Nanobody variants against Escherichia coli YrdB

The target is the uncharacterized protein YrdB from Escherichia coli.

Target sequence: MNQAIQFPDREEWDENKKCVCFPALVNGMQLTCAISGESLAYRFTGDTPEQWLASFRQHRWDLEEEAENLIQEQSEDDQGWVWLP

Starting nanobody, numbered sequentially along the chain: EVQLLESGGGEVQPGGSLRLSCAASGFTVSDYHMSWYRQAPGKQREWVSVISPLGRAFYAESVKGRFTISRDNAKNTLYLQMSSLRAEDTAVYYCAKVEYGGSGGPSLYWGQGTLVTVKP

The two are predicted to dock like this:
């Protein structure tokens, strides 16, 4: 599978979904990638959205690589979001 | 029904090796992200590794280069090969099925765990 995937340097906490969300540009079209606060806690510890955002920023390269592989596997939910486990 | 049964835990010397198994029933292992977690006494459960349906593996920094996640699709079984074990690897190890779908992100189904003790 050969796709042009780019990750803008943006992220935010989504209070409704309890996750850090970050965009991916796939052949110029935007997808939303997400990792829940619970998943970030399991990976890097942390108890608050601020701590989870910091963990995402610190480990961004590894998390974006994982998201890229999920996009290549076409692993979107029913709303088109790509979730890291 | 979804069932996950871990085995292969035990006592081992520092620097030693173990292979953990997670026998799955009620679903096909290769259709899901499958993961290992661990929990040391008095600590919160932490992620160790995940394998994707296409066989891509990802690892926590603390275990990279020492642990290998794999599966045997004919036996419907997930594995964790652990080497160069250290005292801090002592924990109950859990396998987990990652379920996507709906809204709100993935859900985890847990096994009962298998204890790994690395002697000091």
């Amino acid at each position: 599978m050969n796709q042009a995937i780019q990750f803008p340097d943006r992220e935010e906490w989504d209070e409704n979904k309890k996750c850090v969300c970050f965009p991916a540009l796939v052949n110029g079209m935007q997808l939303t990638c997400a990792i829940s606060g619970e998943s970030l806690a399991y990976r890097f510890t942390g108890d608050t959205p601020e701590q989870w955002l910091a963990s995402f920023r610190q480990h961004r390269w590894d998390l974006e690589e994982e998201a890229e592989n999920l996009i290549q596997e076409q692993s979107e939910d029913d709303q088109g979001w790509v979730w890291l486990p | 029904e979804v069932q996950l049964l871990e085995s292969g835990g035990g006592e081992v010397q520092p620097g030693g090796s173990l292979r953990l198994s997670c026998a799955a029933s009620g679903f096909t292992v290769s259709d899901y992200h499958m993961s290992w977690y661990r929990q040391a006494p008095g600590k919160q459960r932490e992620w160790v590794s995940v394998i994707s349906p296409l066989g891509r593996a990802f690892y926590a920094e603390s275990v990279k280069g020492r642990f290998t996640i794999s599966r045997d699709n004919a036996k419907n079984t997930l594995y964790l090969q652990m080497s160069s074990l250290r005292a801090e690897d002592t924990a109950v190890y859990y396998c987990a099925k990652v379920e996507y779908g709906g809204s709100g992100g993935p859900s985890l189904y847990w096994g009962q765990g298998t204890l790994v003790t690395v002697k000091p």

All structures and binding outcomes here are computed predictions, not laboratory measurements.

The binder's Phe58, in CDR2, rests against the target's Glu66 and Asn69. Could F58N weaken the interaction? Yes, it is predicted to, so the start remains the parent sequence, the one on which the next swap is made. Asn58 forms a hydrogen bond to Glu66, but the ring's packing is gone, and the binder's Trp47 and Trp110 stop packing against target Tyr42. A small polar group probably cannot replace a broad ring on this helical surface.

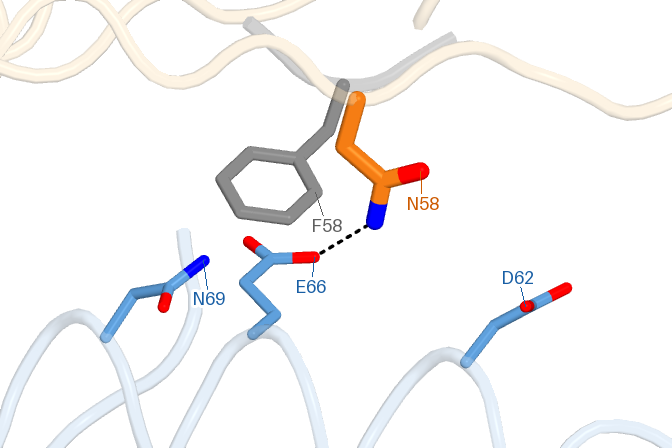
F58N beside target Asp62, Glu66 and Asn69, with the old side chain gray, the new one orange and the target's residues blue. Only one of the repeated predictions is pictured each time, with dashes for its possible hydrogen bonds; a bond that most other predictions lack is treated as absent in the text.

Gly104, in the binder's CDR3, only grazes target Lys17 and Trp83. Suppose someone swaps in G104W: would that be an upgrade? No, the prediction is more of a wash, and the parent sequence stays. Trp104 lies against target Asn16 and Lys17, while contacts elsewhere are both made and broken. Covering these polar side chains with a large ring may simply be worth little.

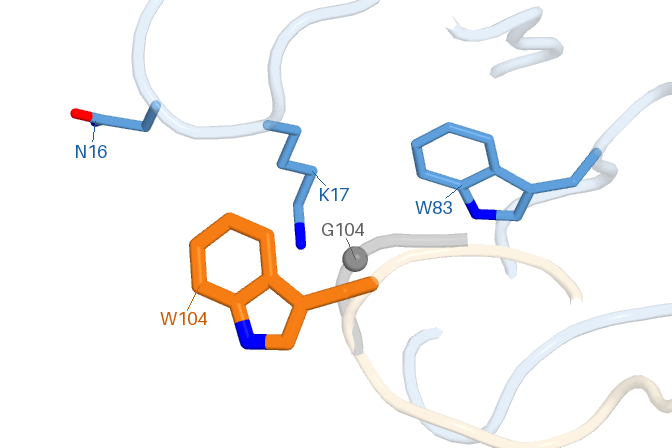
G104W with target Asn16, Lys17 and Trp83.

Next door, the binder's Ser103 brushes target Lys17, Asp78 and Gln79. Would S103K tighten or loosen the grip? Loosen it, according to the prediction, so the swap is dropped. Lys103 hardly reaches Asp78 and Gln79 and forms no salt bridge. In CDR2, some contacts appear, but the binder's Arg56 and Phe58 lose interactions with target Asn69. A positive charge near an acid seems to offer little unless the two pair up.

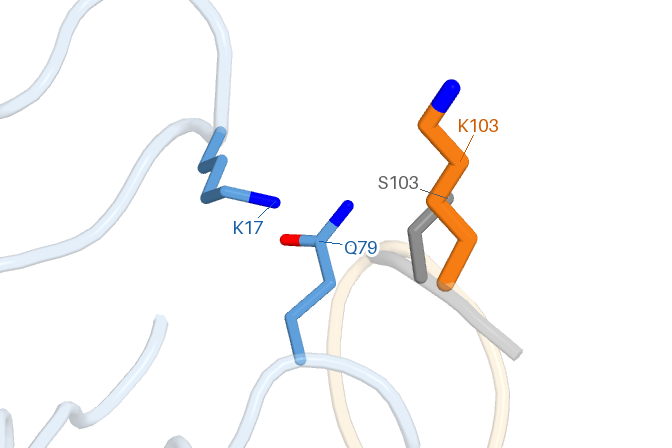
S103K with target Lys17 and Gln79.

His33, in the binder's CDR1, leans on target Leu70. Is it true that the H33Y design and the parent sequence bind about equally? False: the variant is predicted to bind better, and it becomes the parent sequence. Tyr33 keeps the Leu70 contact and adds a hydrogen bond to target Asn69, while the binder's Tyr100 also settles against Leu70. The longer aromatic side chain probably suits a spot where a hydrophobic residue has polar neighbors.

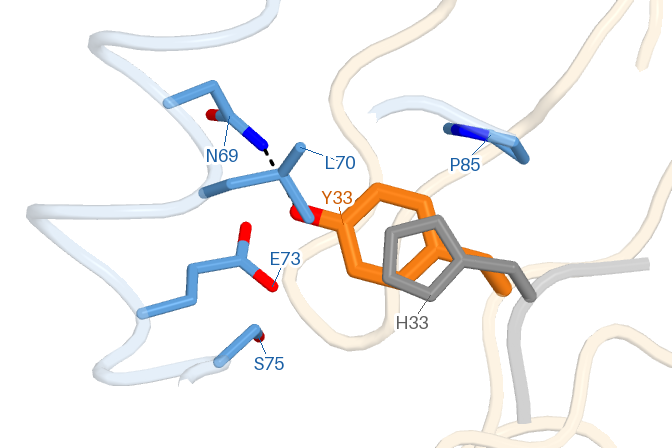
H33Y among target Asn69, Leu70, Glu73 and Pro85.

The binder's Leu54, in CDR2, touches target Glu73, and its Tyr100, in CDR3, contacts target Leu70 and Trp83 and hydrogen-bonds to the Trp83 backbone. Following L54R and Y100F together, how does the design compare with the parent sequence? It is expected to bind comparably, and neither swap is kept. Arg54 lies against Glu73 without a salt bridge. Phe100 loses the hydrogen bond but extends its packing to target Pro85. The pair leaves open whether both swaps are harmless or one offsets the other.

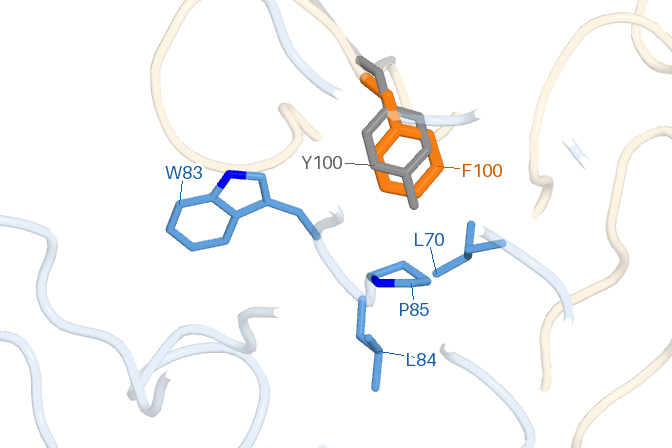
Y100F with target Leu70, Trp83, Leu84 and Pro85.

Gly105, in the binder's CDR3, makes only glancing contact with target Trp83. Will the target be held less tightly after G105P? No, it is predicted to be held far more tightly, and this design takes over as the parent sequence. Pro105 now sits against Trp83 in place of the binder's Pro106, and binder Tyr100 leaves target Leu70. Proline rings fit well against aromatic faces, and replacing a flexible glycine may also steady the loop in its bound shape.

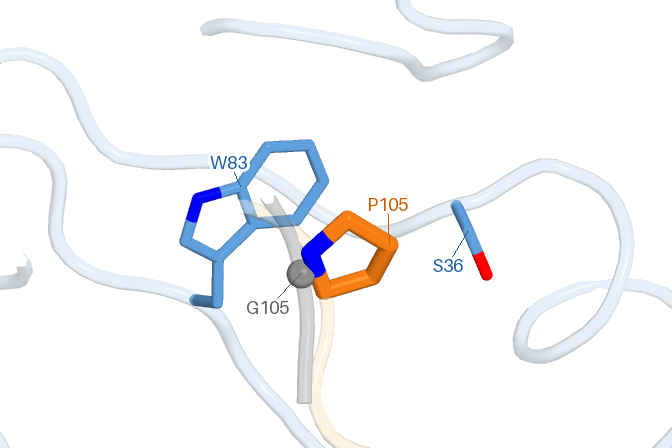
G105P with target Ser36 and Trp83.

In the binder's CDR2, Arg56 rests on target Asn69, and Phe58 now spans target Glu65, Glu66 and Asn69. Could R56T with F58H weaken the interaction? Yes, weaker binding is expected, so both are set aside. Thr56 still meets Asn69, while His58 touches Glu66 and hydrogen-bonds to Asn69 but no longer covers Glu65. Reduced packing at position 58 would agree with F58N, though the two swaps cannot be judged separately.

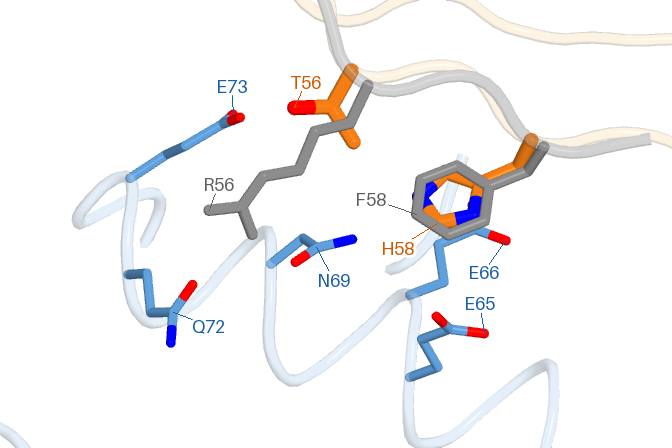
R56T and F58H with target Glu65, Glu66, Asn69, Gln72 and Glu73.

The binder's Tyr100 still lies against target Trp83 and bonds to its backbone. Suppose Y100F is made alone: is that an upgrade? No, it is a predicted downgrade, and tyrosine stays. Phe100 contacts target Leu70 and Trp83, but without the hydroxyl the hydrogen bond is lost, which is the likely cost. The same loss was tolerated alongside L54R and before G105P, so its weight may depend on the surrounding sequence.

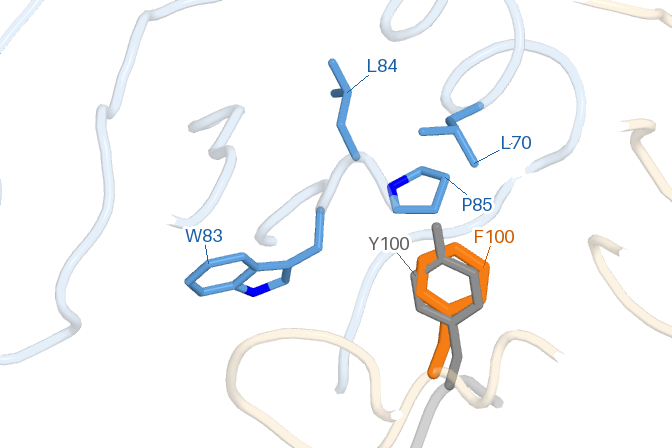
Y100F near target Leu70, Trp83, Leu84 and Pro85.

Pro53, in the binder's CDR2, scarcely reaches target Glu73. Would P53T tighten or loosen the grip? Neither, in the prediction, so the parent sequence is unchanged. Thr53 and the binder's Tyr33 both gain hydrogen bonds to Glu73. Such bonds may do little more than replace those that the glutamate makes with water.

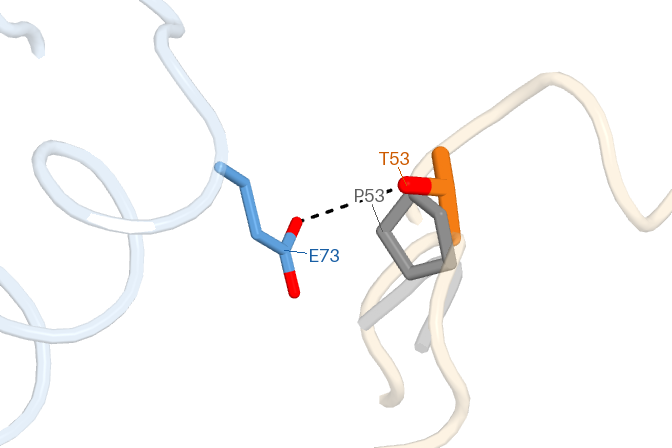
P53T with target Glu73.

The binder's Leu54 lies against that same glutamate. True or false: does the L54F design bind about as well as the parent sequence? True, as modelled, and leucine is retained. Phe54 makes the same kind of contact, while the binder's Tyr33 moves its hydrogen bond from target Asn69 to Glu73 and reaches target Pro85. The larger ring apparently finds nothing more to hold.

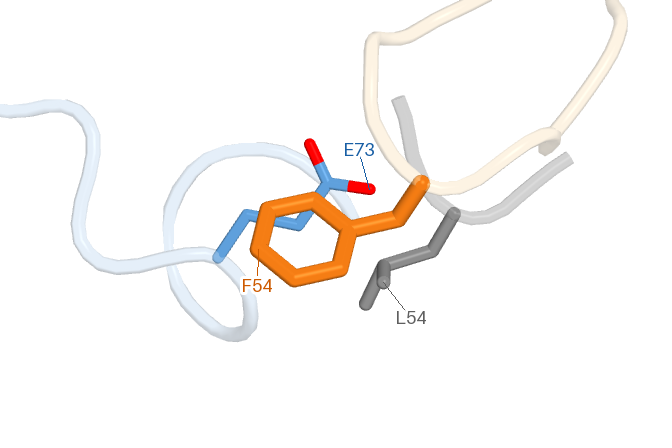
L54F with target Glu73.

F58Y adds a hydroxyl to the binder ring that covers target Glu65, Glu66 and Asn69. How does this design compare with the parent sequence? It is computed to bind worse and is not carried forward. Tyr58 hydrogen-bonds to Asn69 but keeps its packing only with Glu66. The binder also loses the hydrogen bond from Ser52 to target Glu73 and the salt bridge from Lys64 to target Asp62. As with asparagine and histidine, a new polar bond here seems a poor trade for the fit of phenylalanine.

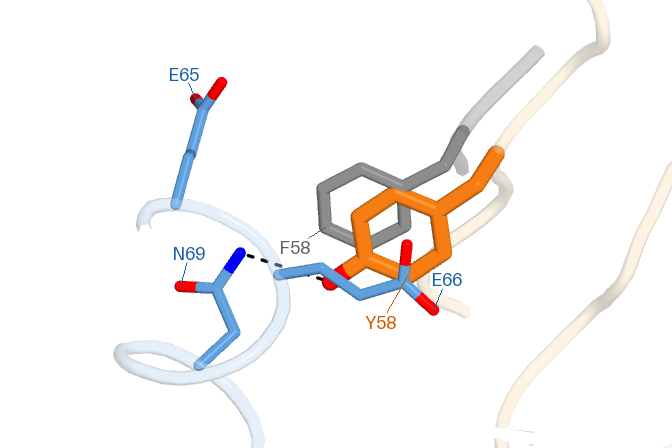
F58Y with target Glu65, Glu66 and Asn69.

In the binder's CDR3, Gly102 shares a backbone-to-backbone hydrogen bond with target Asp78, and Ser103 skims target Asp77 and Asp78. Will the target be bound less tightly after G102Y and S103H? No, about equally tightly by prediction, and the parent sequence stands. Tyr102 keeps the backbone bond, and His103 contacts target Asp77, Asp78 and Gln79, with a hydrogen bond to Asp78. The binder's Tyr33 loses its bond to target Asn69, but the contacts do not clearly explain the lack of gain.

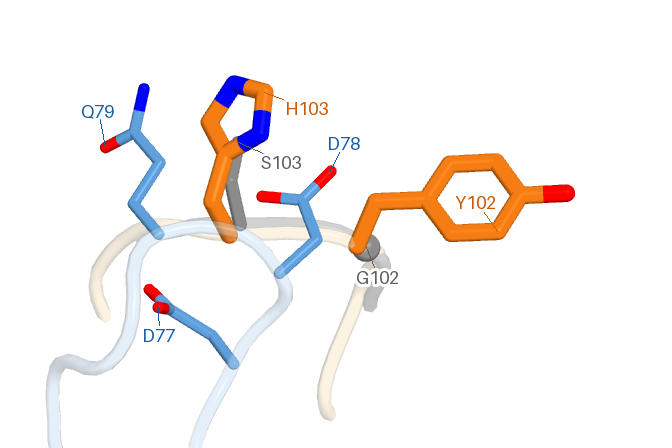
G102Y and S103H with target Asp77, Asp78 and Gln79.

L54K puts a positive charge where the binder's Leu54 meets target Glu73. Could it weaken the interaction? Unlikely: predicted binding stays similar, and the swap is not adopted. Lys54 rests against Glu73 with no salt bridge, as arginine did. This position seems fairly indifferent to which large side chain supplies the contact.

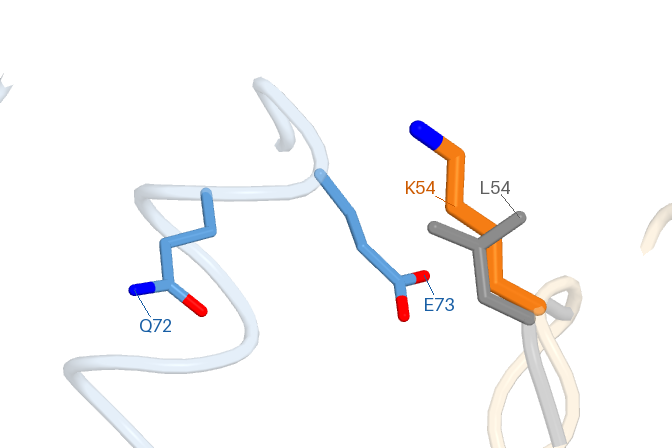
L54K with target Gln72 and Glu73.

The binder's Pro53 is at the fringe of target Glu73, and its Gly102 holds target Asp78 through the backbone alone. Suppose P53T and G102R go in together: would that be an upgrade? Yes, a slight one is predicted, and both enter the parent sequence. Arg102 keeps the backbone bond and adds a salt bridge to Asp78. Thr53 only grazes Glu73, which gains a hydrogen bond from the binder's Tyr33. Since P53T alone changed little, the salt bridge is a plausible cause, although G102R is never tested by itself.

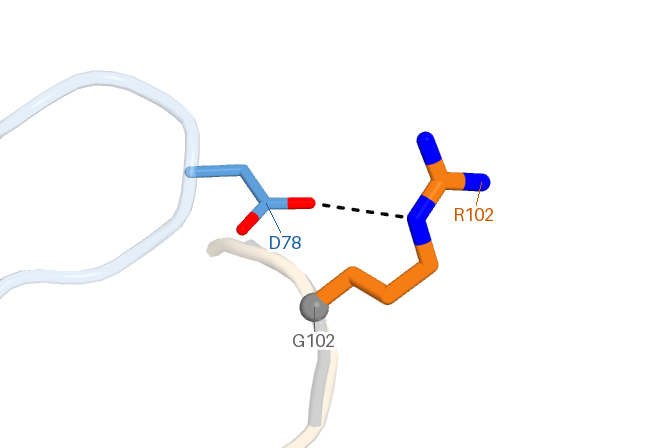
G102R with target Asp78.

Which design is best overall? The one carrying H33Y, P53T, G102R and G105P, which is predicted to bind far better than the start, with a confidently modelled interface.

Final sequence: EVQLLESGGGEVQPGGSLRLSCAASGFTVSDYYMSWYRQAPGKQREWVSVISTLGRAFYAESVKGRFTISRDNAKNTLYLQMSSLRAEDTAVYYCAKVEYGRSGPPSLYWGQGTLVTVKP

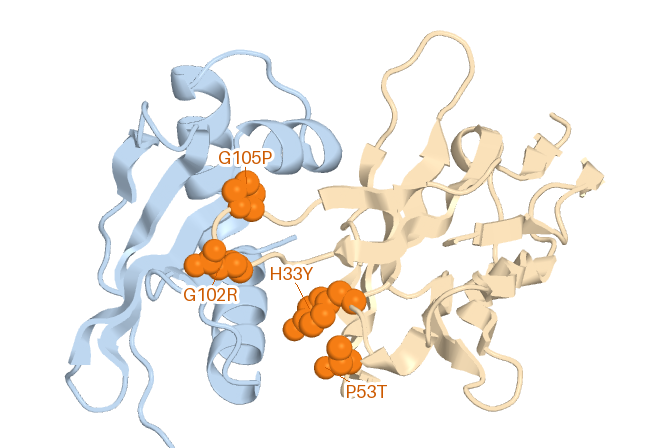
The whole final complex, with the target pale blue, the binder pale orange and the side chains that differ from the start as orange spheres.

What does YrdB want from a binder? The predictions favor rings around the target's Trp83: above all a proline at binder position 105, along with a tyrosine at 100 that can bond to the target backbone. On the target helix spanning Glu65 to Glu73, they favor tyrosine at binder position 33 and phenylalanine at 58. Arginine at 102, paired with target Asp78 and accompanied by Thr53, may add a little. The binder's framework residues Tyr37, Arg45, Trp47 and Trp110 gather around target Tyr42, though no swap tests them.

The predictions argue against polar replacements for the binder's Phe58, lysine at 103, and removing the Tyr100 hydroxyl once Pro105 is present. Extra bulk or charge at 54 and a large ring at 104 bring no expected benefit, and an added hydrogen bond is not in itself a sign of better predicted binding.